# Antibody Fv variants against a DUF5329 domain-containing protein

The target was a DUF5329 domain-containing protein from Pseudomonadota: MKKTLIATLAVALWSSGTAFATAPDATRTEVTRLLDAVEKSQCQFNRNGSWHDAKAARAHLQKKYDYLDKKKMLTNTESFIERGATGSSMSGDPYQMRCPGTAVVNSADWLKAELARVRK

The starting Fv, numbered sequentially along each chain: VH: EVQLVQSGAEVKKPGASVKVSCKASGYTFTDYAIHWVRQAPGQGLEWIGYIFPARGKTTYRRKFQGRVTMTADTSTSTVYMELSSLRSEDTAVYYCARLDIEFGIDADKDYWGQGTLVTVSS VL: DVQVTQSPSSLSASVGDRVTITCRSSQSLYKYDAFDALSWYLHKPGKAPQLLIYEATSRASGVPDRFSGSGSGTDFTLTISSLQPEDFATYYCQQYQSTPFTFGQGTKVEIK

Computed backbone of the complex, before any changes:
């Protein structure tokens, strides 16, 4: 019996992938780490003119992630930051963070910097 | 429980102003916009505008620009809509609403006040 | 301004009927590369409006399965698969792609 049957099964598996249905496992892991970093940050998060503490900010961002994932709208972690954490869909105002001892920054920029740290 | 409770019915003469209140409870008042919608007798729903209470940021439908003013008092969790230079065609039921149409959160729920009838007659 | 136009203006139906209402927008309601910014409301005399459908196709919290939304871009449909006695009301679409957030003219669903 020839061992040549194993090589034909491996080639057929390479062409099965097409579009995302749900967020990749890597994206889910990275978002969880970002939300953990927000919660531990002691920063405040501004939405529509109101400042929220880190725990409330984490909860809000978790709701955004859950929604976008359910709707199959996440392709990578950058897409979560863009769609869920950049700004208000109503006002167009950017979400902002203020952290002890630092200047106010846009939340998207803070999260992108944290993502770079997570990926090291 | 989220509630929006409006002030009572008003009867006004043409040229007067009316100020309708909408008191919110059961949620963080500054997190959500309040919209105003009216329905004149025999007519459909008409969007008037909204206010974000935290900064008092407003957007009005153009036909009301210059006649409508929306304000918020965060200490009482109350939004006000004032409509000036009243005309008979302003006779309507006025609703305040928390319409949570912000992308990606709480869009599946709406909360409405009970409505306030404003009658403009000579 | 974005306009939305409903059809029909009214219809008569019996309990158990399938009812279809259309809403056409003067501009695409597709927003953020994500969804169509259209809601459907139910409104009865003496009561506040009630959200049925948001984002064109998603049922609001607590809304029965007989209500469904479909369509995209400029053409949208509300379907009631089996009309119930409590469904006799006026129905409105509302676009929220851009301000002013305009309503359709309404569709009155009456008992035959």
């Amino acid at each position: 019996m020839k061992k040549t049957l194993i090589a034909t099964l491996a080639v057929a598996l390479w062409s099965s992938g097409t579009a995302f249905a749900t967020a990749p496992d890597a994206t889910r892991t990275e978002v969880t780490r970002l939300l953990d970093a927000v919660e531990k940050s002691q920063c405040q998060f501004n939405r529509n003119g109101s400042w929220h503490d880190a725990k409330a900010a984490r909860a809000h961002l978790q709701k955004k992630y859950d929604y976008l994932d359910k709707k199959k709208m996440l392709t990578n972690t950058e897409s979560f930051i863009e769609r869920g954490a950049t700004g208000s869909s109503m006002s167009g105002d950017p979400y902002q963070m203020r952290c002890p001892g630092t200047a106010v920054v846009n939340s998207a920029d803070w999260l992108k910097a944290e993502l770079a740290r997570v990926r090291k | 429980e989220v509630q929006l409770v409006q002030s009572g019915a008003e009867v006004k003469k043409p040229g007067a102003s009316v100020k309708v209140s909408c008191k919110a409870s059961g949620y963080t008042f500054t997190d959500y916009a309040i919209h105003w919608v009216r329905q004149a007798p025999g007519q459909g729903l008409e969007w008037i505008g909204y206010i974000f209470p935290a900064r008092g940021k407003t957007t009005y439908r153009r036909k009301f620009q210059g006649r409508v003013t929306m304000t918020a008092d965060t200490s009482t969790s109350t939004v006000y809509m004032e409509l000036s230079s009243l005309r008979s065609e302003d006779t309507a039921v006025y609703y305040c609403a928390r319409l949570d149409i912000e992308f990606g959160i709480d869009a599946d729920k709406d909360y409405w006040g009970q409505g306030t009838l404003v009658t403009v007659s000579s | 301004d974005v306009q939305v136009t409903q059809s029909p203006s009214s219809l008569s139906a019996s309990v158990g009927d399938r009812v279809t209402i259309t809403c056409r927008s003067s501009q695409s309601l597709y927003k953020y590369d994500a969804f169509d910014a259209l809601s459907w409301y139910l409104h009865k005399p003496g009561k506040a409006p009630q959200l049925l459908i948001y984002e064109a196709t998603s049922r609001a919290s607590g809304v029965p399965d007989r209500f469904s939304g479909s369509g995209s871009g400029t053409d949208f449909t509300l379907t009631i698969s089996s009309l119930q006695p409590e469904d006799f009301a006026t129905y409105y679409c509302q676009q929220y792609q851009s301000t002013p957030f305009t309503f359709g003219q309404g569709t009155k669903v009456e008992i035959k």

All structures and binding effects described here came from prediction, not measurement.

Round 1. Heavy F52H was paired with light D33E. Heavy F52 had rested against target N48, M90 and S91, while light D33 had only grazed target R83. Predicted binding fell sharply, and the starting design remained the template. The variant could not be placed reliably, so contacts offered no explanation.

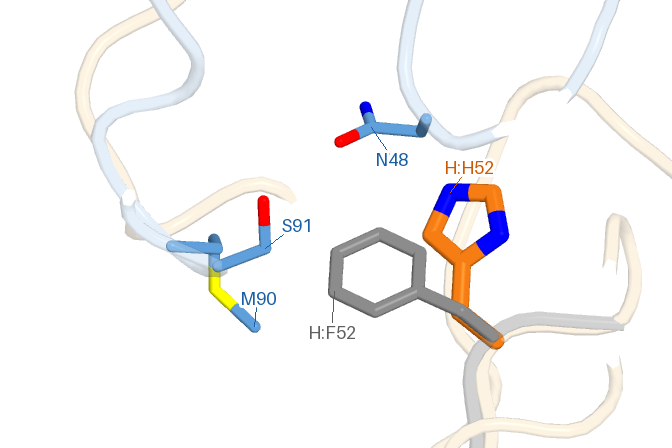
Heavy F52H overlaid on the template's pose, with the old side chain gray, the new one orange and target N48, M90 and S91 blue. Here and below, any dashes link polar atoms that lie close in one sampled model; only those that persist from model to model count as bonds in the text.

Round 2. Heavy Y50W/E102L replaced a tyrosine lying against target M90 and a glutamate that had formed a salt bridge with target K64 and hydrogen bonds with S88 and Y95. In the model, the pair seemed highly unfavorable to binding. No dependable pose emerged. Leucine cannot make the glutamate's polar bonds, a plausible cost, though the bulkier tryptophan may also have contributed.

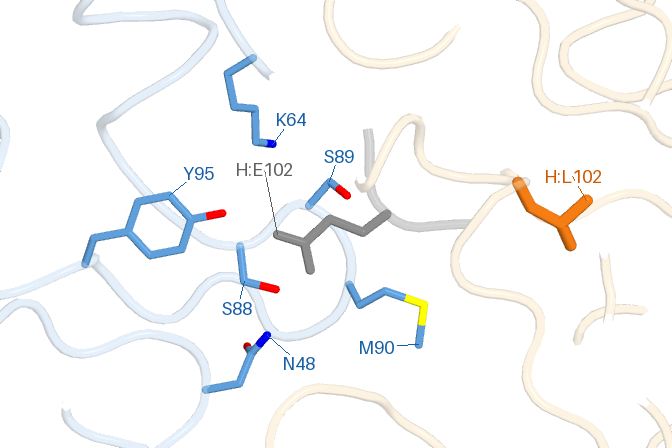
Heavy E102L overlaid on the template's pose, with target K64, S88 and Y95.

Round 3. Heavy F52Q removed the ring beside target N48, M90 and S91, and light E55L removed a carboxylate bonded to target Y67 and K71. With both installed, the Fv was predicted to be an inferior binder. Its pose was uncertain, and the loss of either aromatic packing or a charge pair could have been responsible.

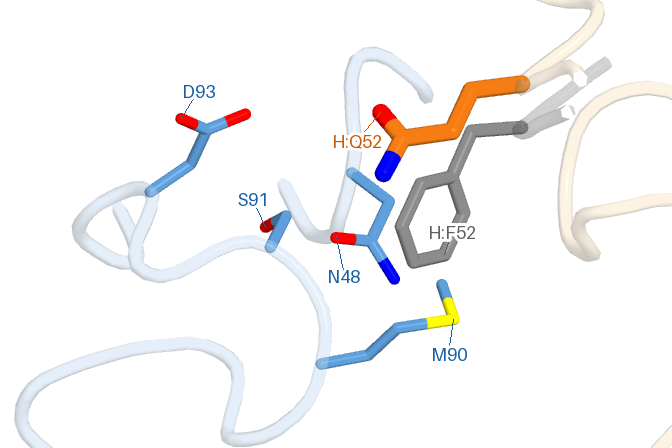
Heavy F52Q with target N48, M90, S91 and D93.

Round 4. Heavy G104S and light D33P altered residues that had just brushed target Y67 and R83, respectively. The computed effect on binding was about neutral, and the template was kept. The serine stayed marginal, while the proline packed against target R83 and made a backbone hydrogen bond to it. Light Y32 lost its own bond to that arginine, one of several shifts that may have cancelled out.

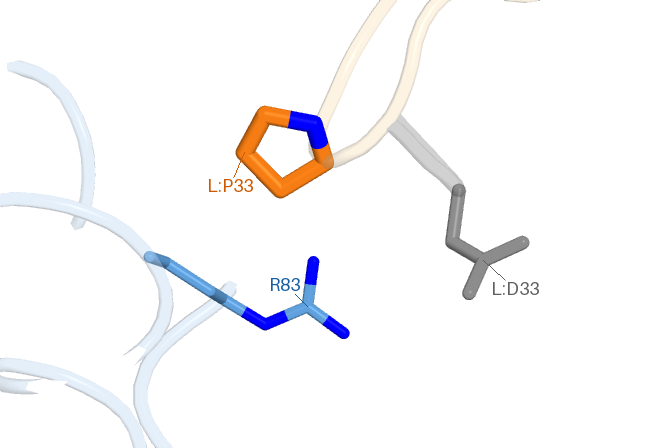
Light D33P beside target R83, with the template overlaid on the new pose.

Round 5. Heavy A54R came with light D33Y. The alanine had sat against target G49, and the aspartate at the fringe of target R83. Modelled binding went down. With no trustworthy pose, crowding by one of the larger side chains was only a guess.

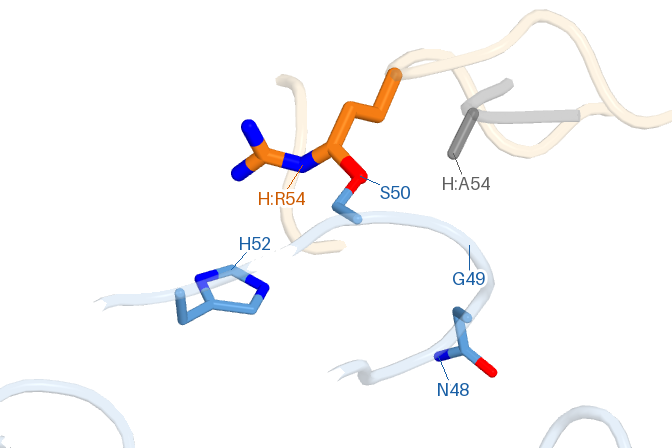
Heavy A54R with target N48, G49, S50 and H52.

Round 6. Heavy A33M/G104K lengthened an alanine that had touched target M90 and a glycine that had scarcely reached target Y67. Placed in the template, these changes appeared very unfavorable to predicted binding. The complex had no clear arrangement. Space may have been short at either site, or the lysine may have been repelled by the target's nearby lysines.

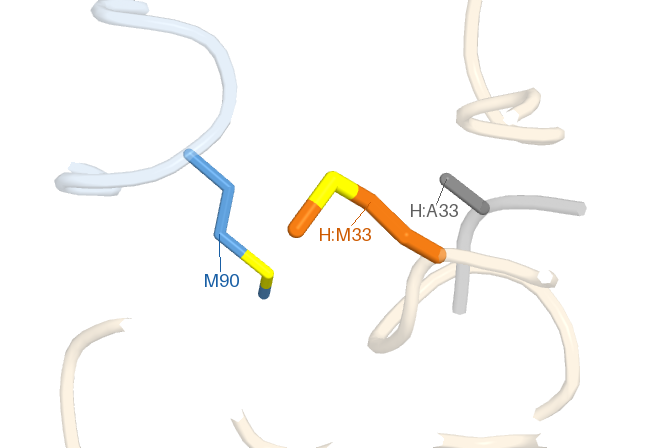
Heavy A33M with target M90.

Round 7. Heavy F52S/R55N exchanged the ring against target N48, M90 and S91 and an arginine that had contacted target G49 and paired with D93. The resulting Fv was expected to be a far poorer binder. No reliable pose was found. This was the third setback involving a smaller, more polar residue at heavy 52, which suggested that the large ring mattered, although it was never changed alone.

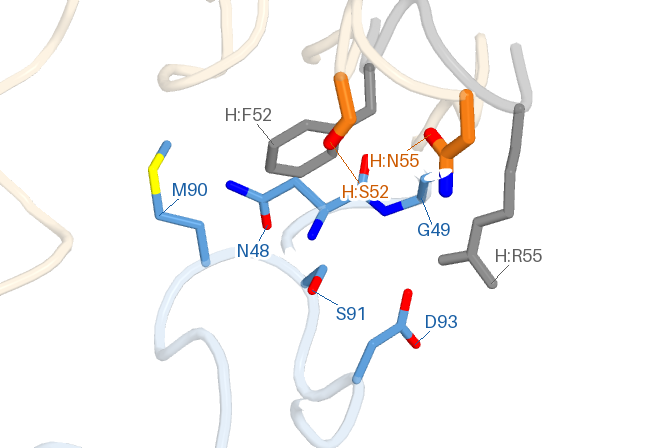
Heavy F52S/R55N with target N48, G49, M90 and D93.

Round 8. Heavy F52Y added a hydroxyl to the ring facing target N48, M90 and S91, and light A34I enlarged a residue touching target M73. The predicted effect on binding was strongly positive, and both changes entered the template. The tyrosine still packed against target N48 and M90 and now hydrogen-bonded to N48. The isoleucine reached beyond target M73 to Y67 and L68 in the adjoining helix. Both the new bond and the wider hydrophobic contact could have helped, but their shares could not be separated.

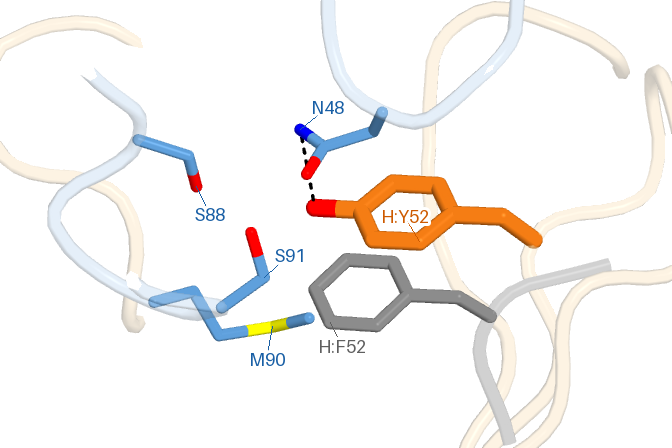
Heavy F52Y with target N48, S88, M90 and S91.

Round 9. Light F35G, made alone, removed a ring that had made only glancing contact with target Y67 and S89. Predicted binding went up, and the change was carried forward. The glycine hardly met target M73, but contacts shifted elsewhere: heavy Y52 reached target S91, and heavy E102 gained target N48 and M90. Salt bridges from heavy E102 to target K64 and heavy D31 to target R47 were lost. Removing an underused ring, or adding flexibility, may have let the loops settle differently.

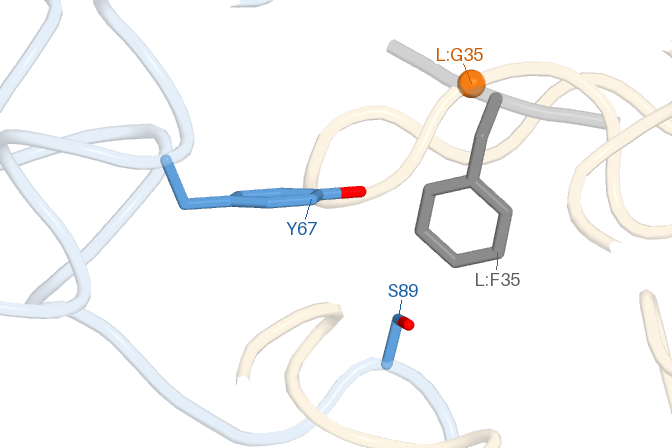
Light F35G with target Y67 and S89.

Round 10. Heavy R55V was combined with light D33G. The arginine had paired with target D93, and in this template the aspartate had hydrogen-bonded to target K64 and S89. The combination looked strongly unfavorable to modelled binding. The valine lay against target G49, and the glycine only skimmed target L68 and R83. Heavy H35, Y52 and A54 also lost packing, so the cost probably extended beyond the missing polar bonds.

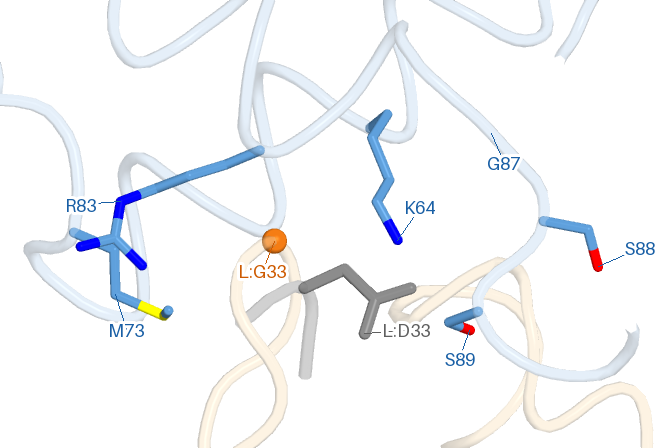
Light D33G with target K64, R83 and S89.

Round 11. Light Y32W/F101P replaced a tyrosine that had packed against target R83 and S89 and hydrogen-bonded to R83 and the G87 backbone, along with a phenylalanine touching target M90. With these in place, the Fv was predicted to be a much weaker binder. The tryptophan held target R83 and reached E82 but gave up G87 and S89, and the proline made no lasting contact. Light D33 lost bonds too. A looser hold on the target's G87–M90 loop was the likely cause.

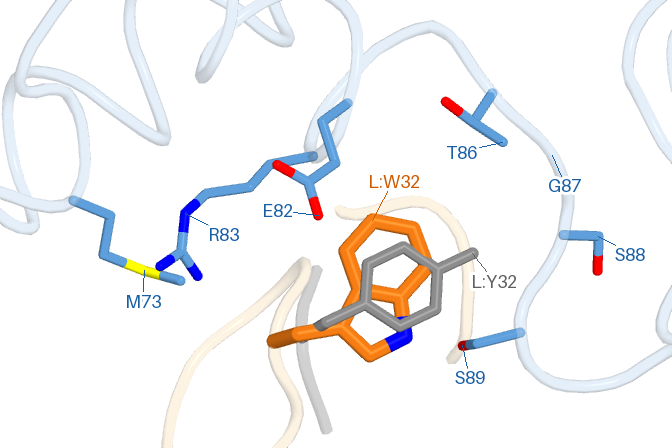
Light Y32W with target E82, R83, G87 and S89.

Round 12. Heavy R55N/F103D changed the arginine paired with target D93 and a phenylalanine that by then lay against target H60 and Y95, its backbone bonded to target K64. The computed effect on binding was positive, and this became the template. The asparagine hydrogen-bonded to the backbone of target N48 and touched G49, while heavy K57 supplied a salt bridge to target D93. The aspartate kept only the backbone bond, though its charge may have suited the basic surroundings. Neither change was isolated, but the result suggested that losing heavy R55 had not been the main problem in rounds 7 and 10.

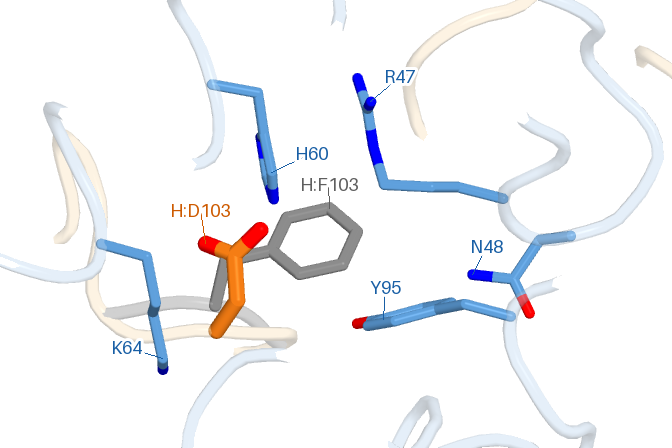
Heavy F103D with target R47, H60, K64 and Y95.

Round 13. Heavy E102Y accompanied light Y30E. The glutamate had hydrogen-bonded to target N48 and S88 and packed against S88 and M90, and the tyrosine had bonded to target R83. Expected binding dropped steeply. The new tyrosine barely reached target M90, the new glutamate found no stable partner, and heavy I101 came off target M90. As in round 2, the result hinted that heavy 102 needed its carboxylate, though again a second change was involved.

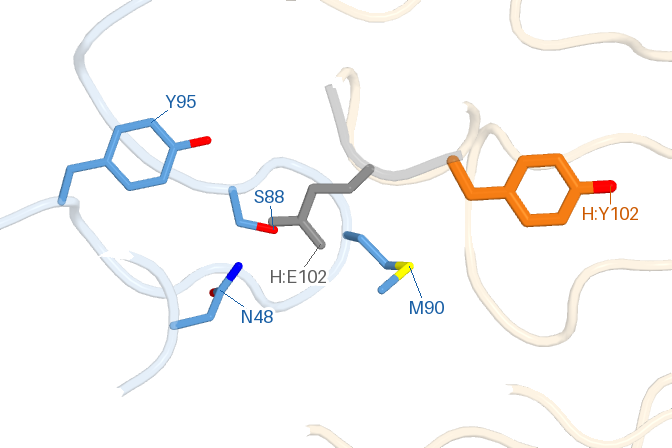
Heavy E102Y with target N48, S88, M90 and Y95.

Round 14. Heavy D106N altered a residue with no persistent target contact, and light Y32D removed the ring that had engaged target R83, G87 and S89. Together they seemed of little consequence for predicted binding, and the template stood. Heavy N106 remained unengaged, and light D32 kept only the backbone bond to target R83. The contacts did not explain this tolerance, although a negative charge near the arginine might have offset the lost packing.

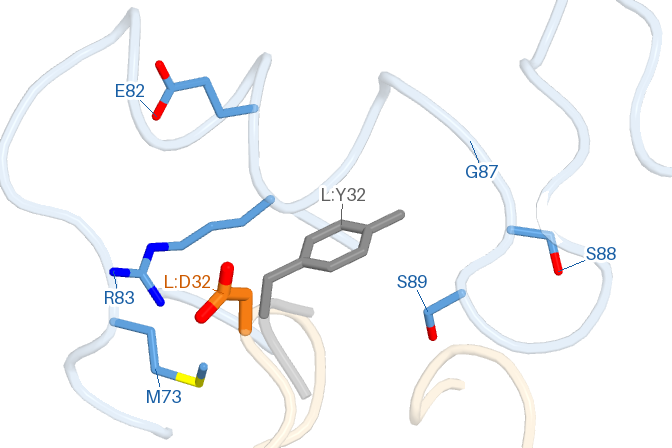
Light Y32D with target R83, G87 and S89.

Round 15. Heavy D31S/G104I replaced an aspartate hydrogen-bonded to target S50 and a glycine at the edge of target K64 and Y67. The variant was computed to be an inferior binder and was not kept. The serine lost the hydrogen bond. The isoleucine packed against target Y67, but light I34 lost its contacts with target Y67 and K71, and light D33 its bond to target K64. The added bulk may have displaced the light chain's loop.

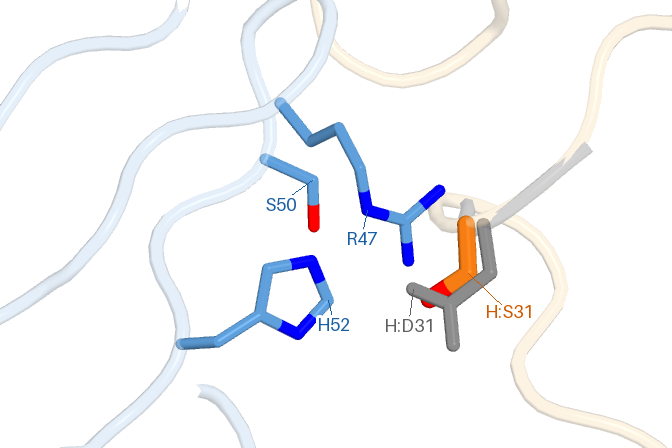
Heavy D31S with target R47, S50 and H52.

The best design was the template from round 12, carrying heavy F52Y/R55N/F103D and light A34I/F35G. It was predicted to bind far better than the start, with a confidently modelled interface.

Its sequence: VH: EVQLVQSGAEVKKPGASVKVSCKASGYTFTDYAIHWVRQAPGQGLEWIGYIYPANGKTTYRRKFQGRVTMTADTSTSTVYMELSSLRSEDTAVYYCARLDIEDGIDADKDYWGQGTLVTVSS VL: DVQVTQSPSSLSASVGDRVTITCRSSQSLYKYDIGDALSWYLHKPGKAPQLLIYEATSRASGVPDRFSGSGSGTDFTLTISSLQPEDFATYYCQQYQSTPFTFGQGTKVEIK

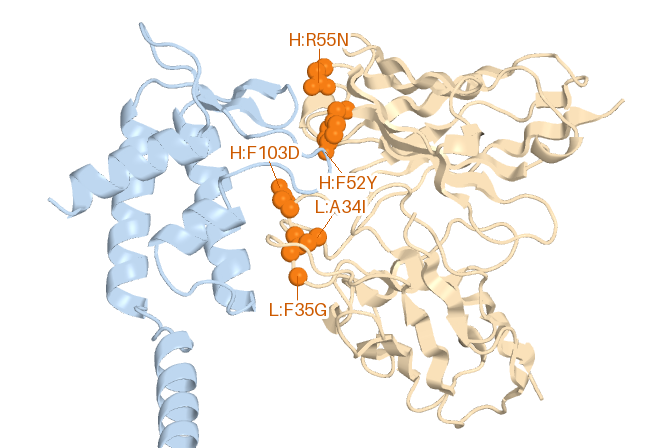
The final complex, with the target pale blue, the binder pale orange and side chains that differ from the start as orange spheres.

The predictions favored a binder that surrounded target M90 with aromatic and aliphatic side chains, here heavy H35, Y50, Y52 and I101 and light F101, and offered hydrogen bonds to the polar loops around it. That meant a large ring at heavy 52, with tyrosine in the best design, and glutamate at heavy 102 for target N48 and S88. Aspartates at heavy 31 and light 33 served target S50 and S89, and asparagine at heavy 55 did well together with aspartate at heavy 103. Along the helix bearing target Y67 and K71, the favored arrangement was a branched hydrophobic residue at light 34, glycine at light 35 and glutamate at light 55.

The predictions argued against shrinking heavy 52, removing the carboxylate at heavy 102, placing bulky residues at heavy 33, 54 or 104, and putting glycine at light 33 or proline at light 101. Only light F35G was tested alone, so the other preferences remained inferences from paired changes and modelled contacts.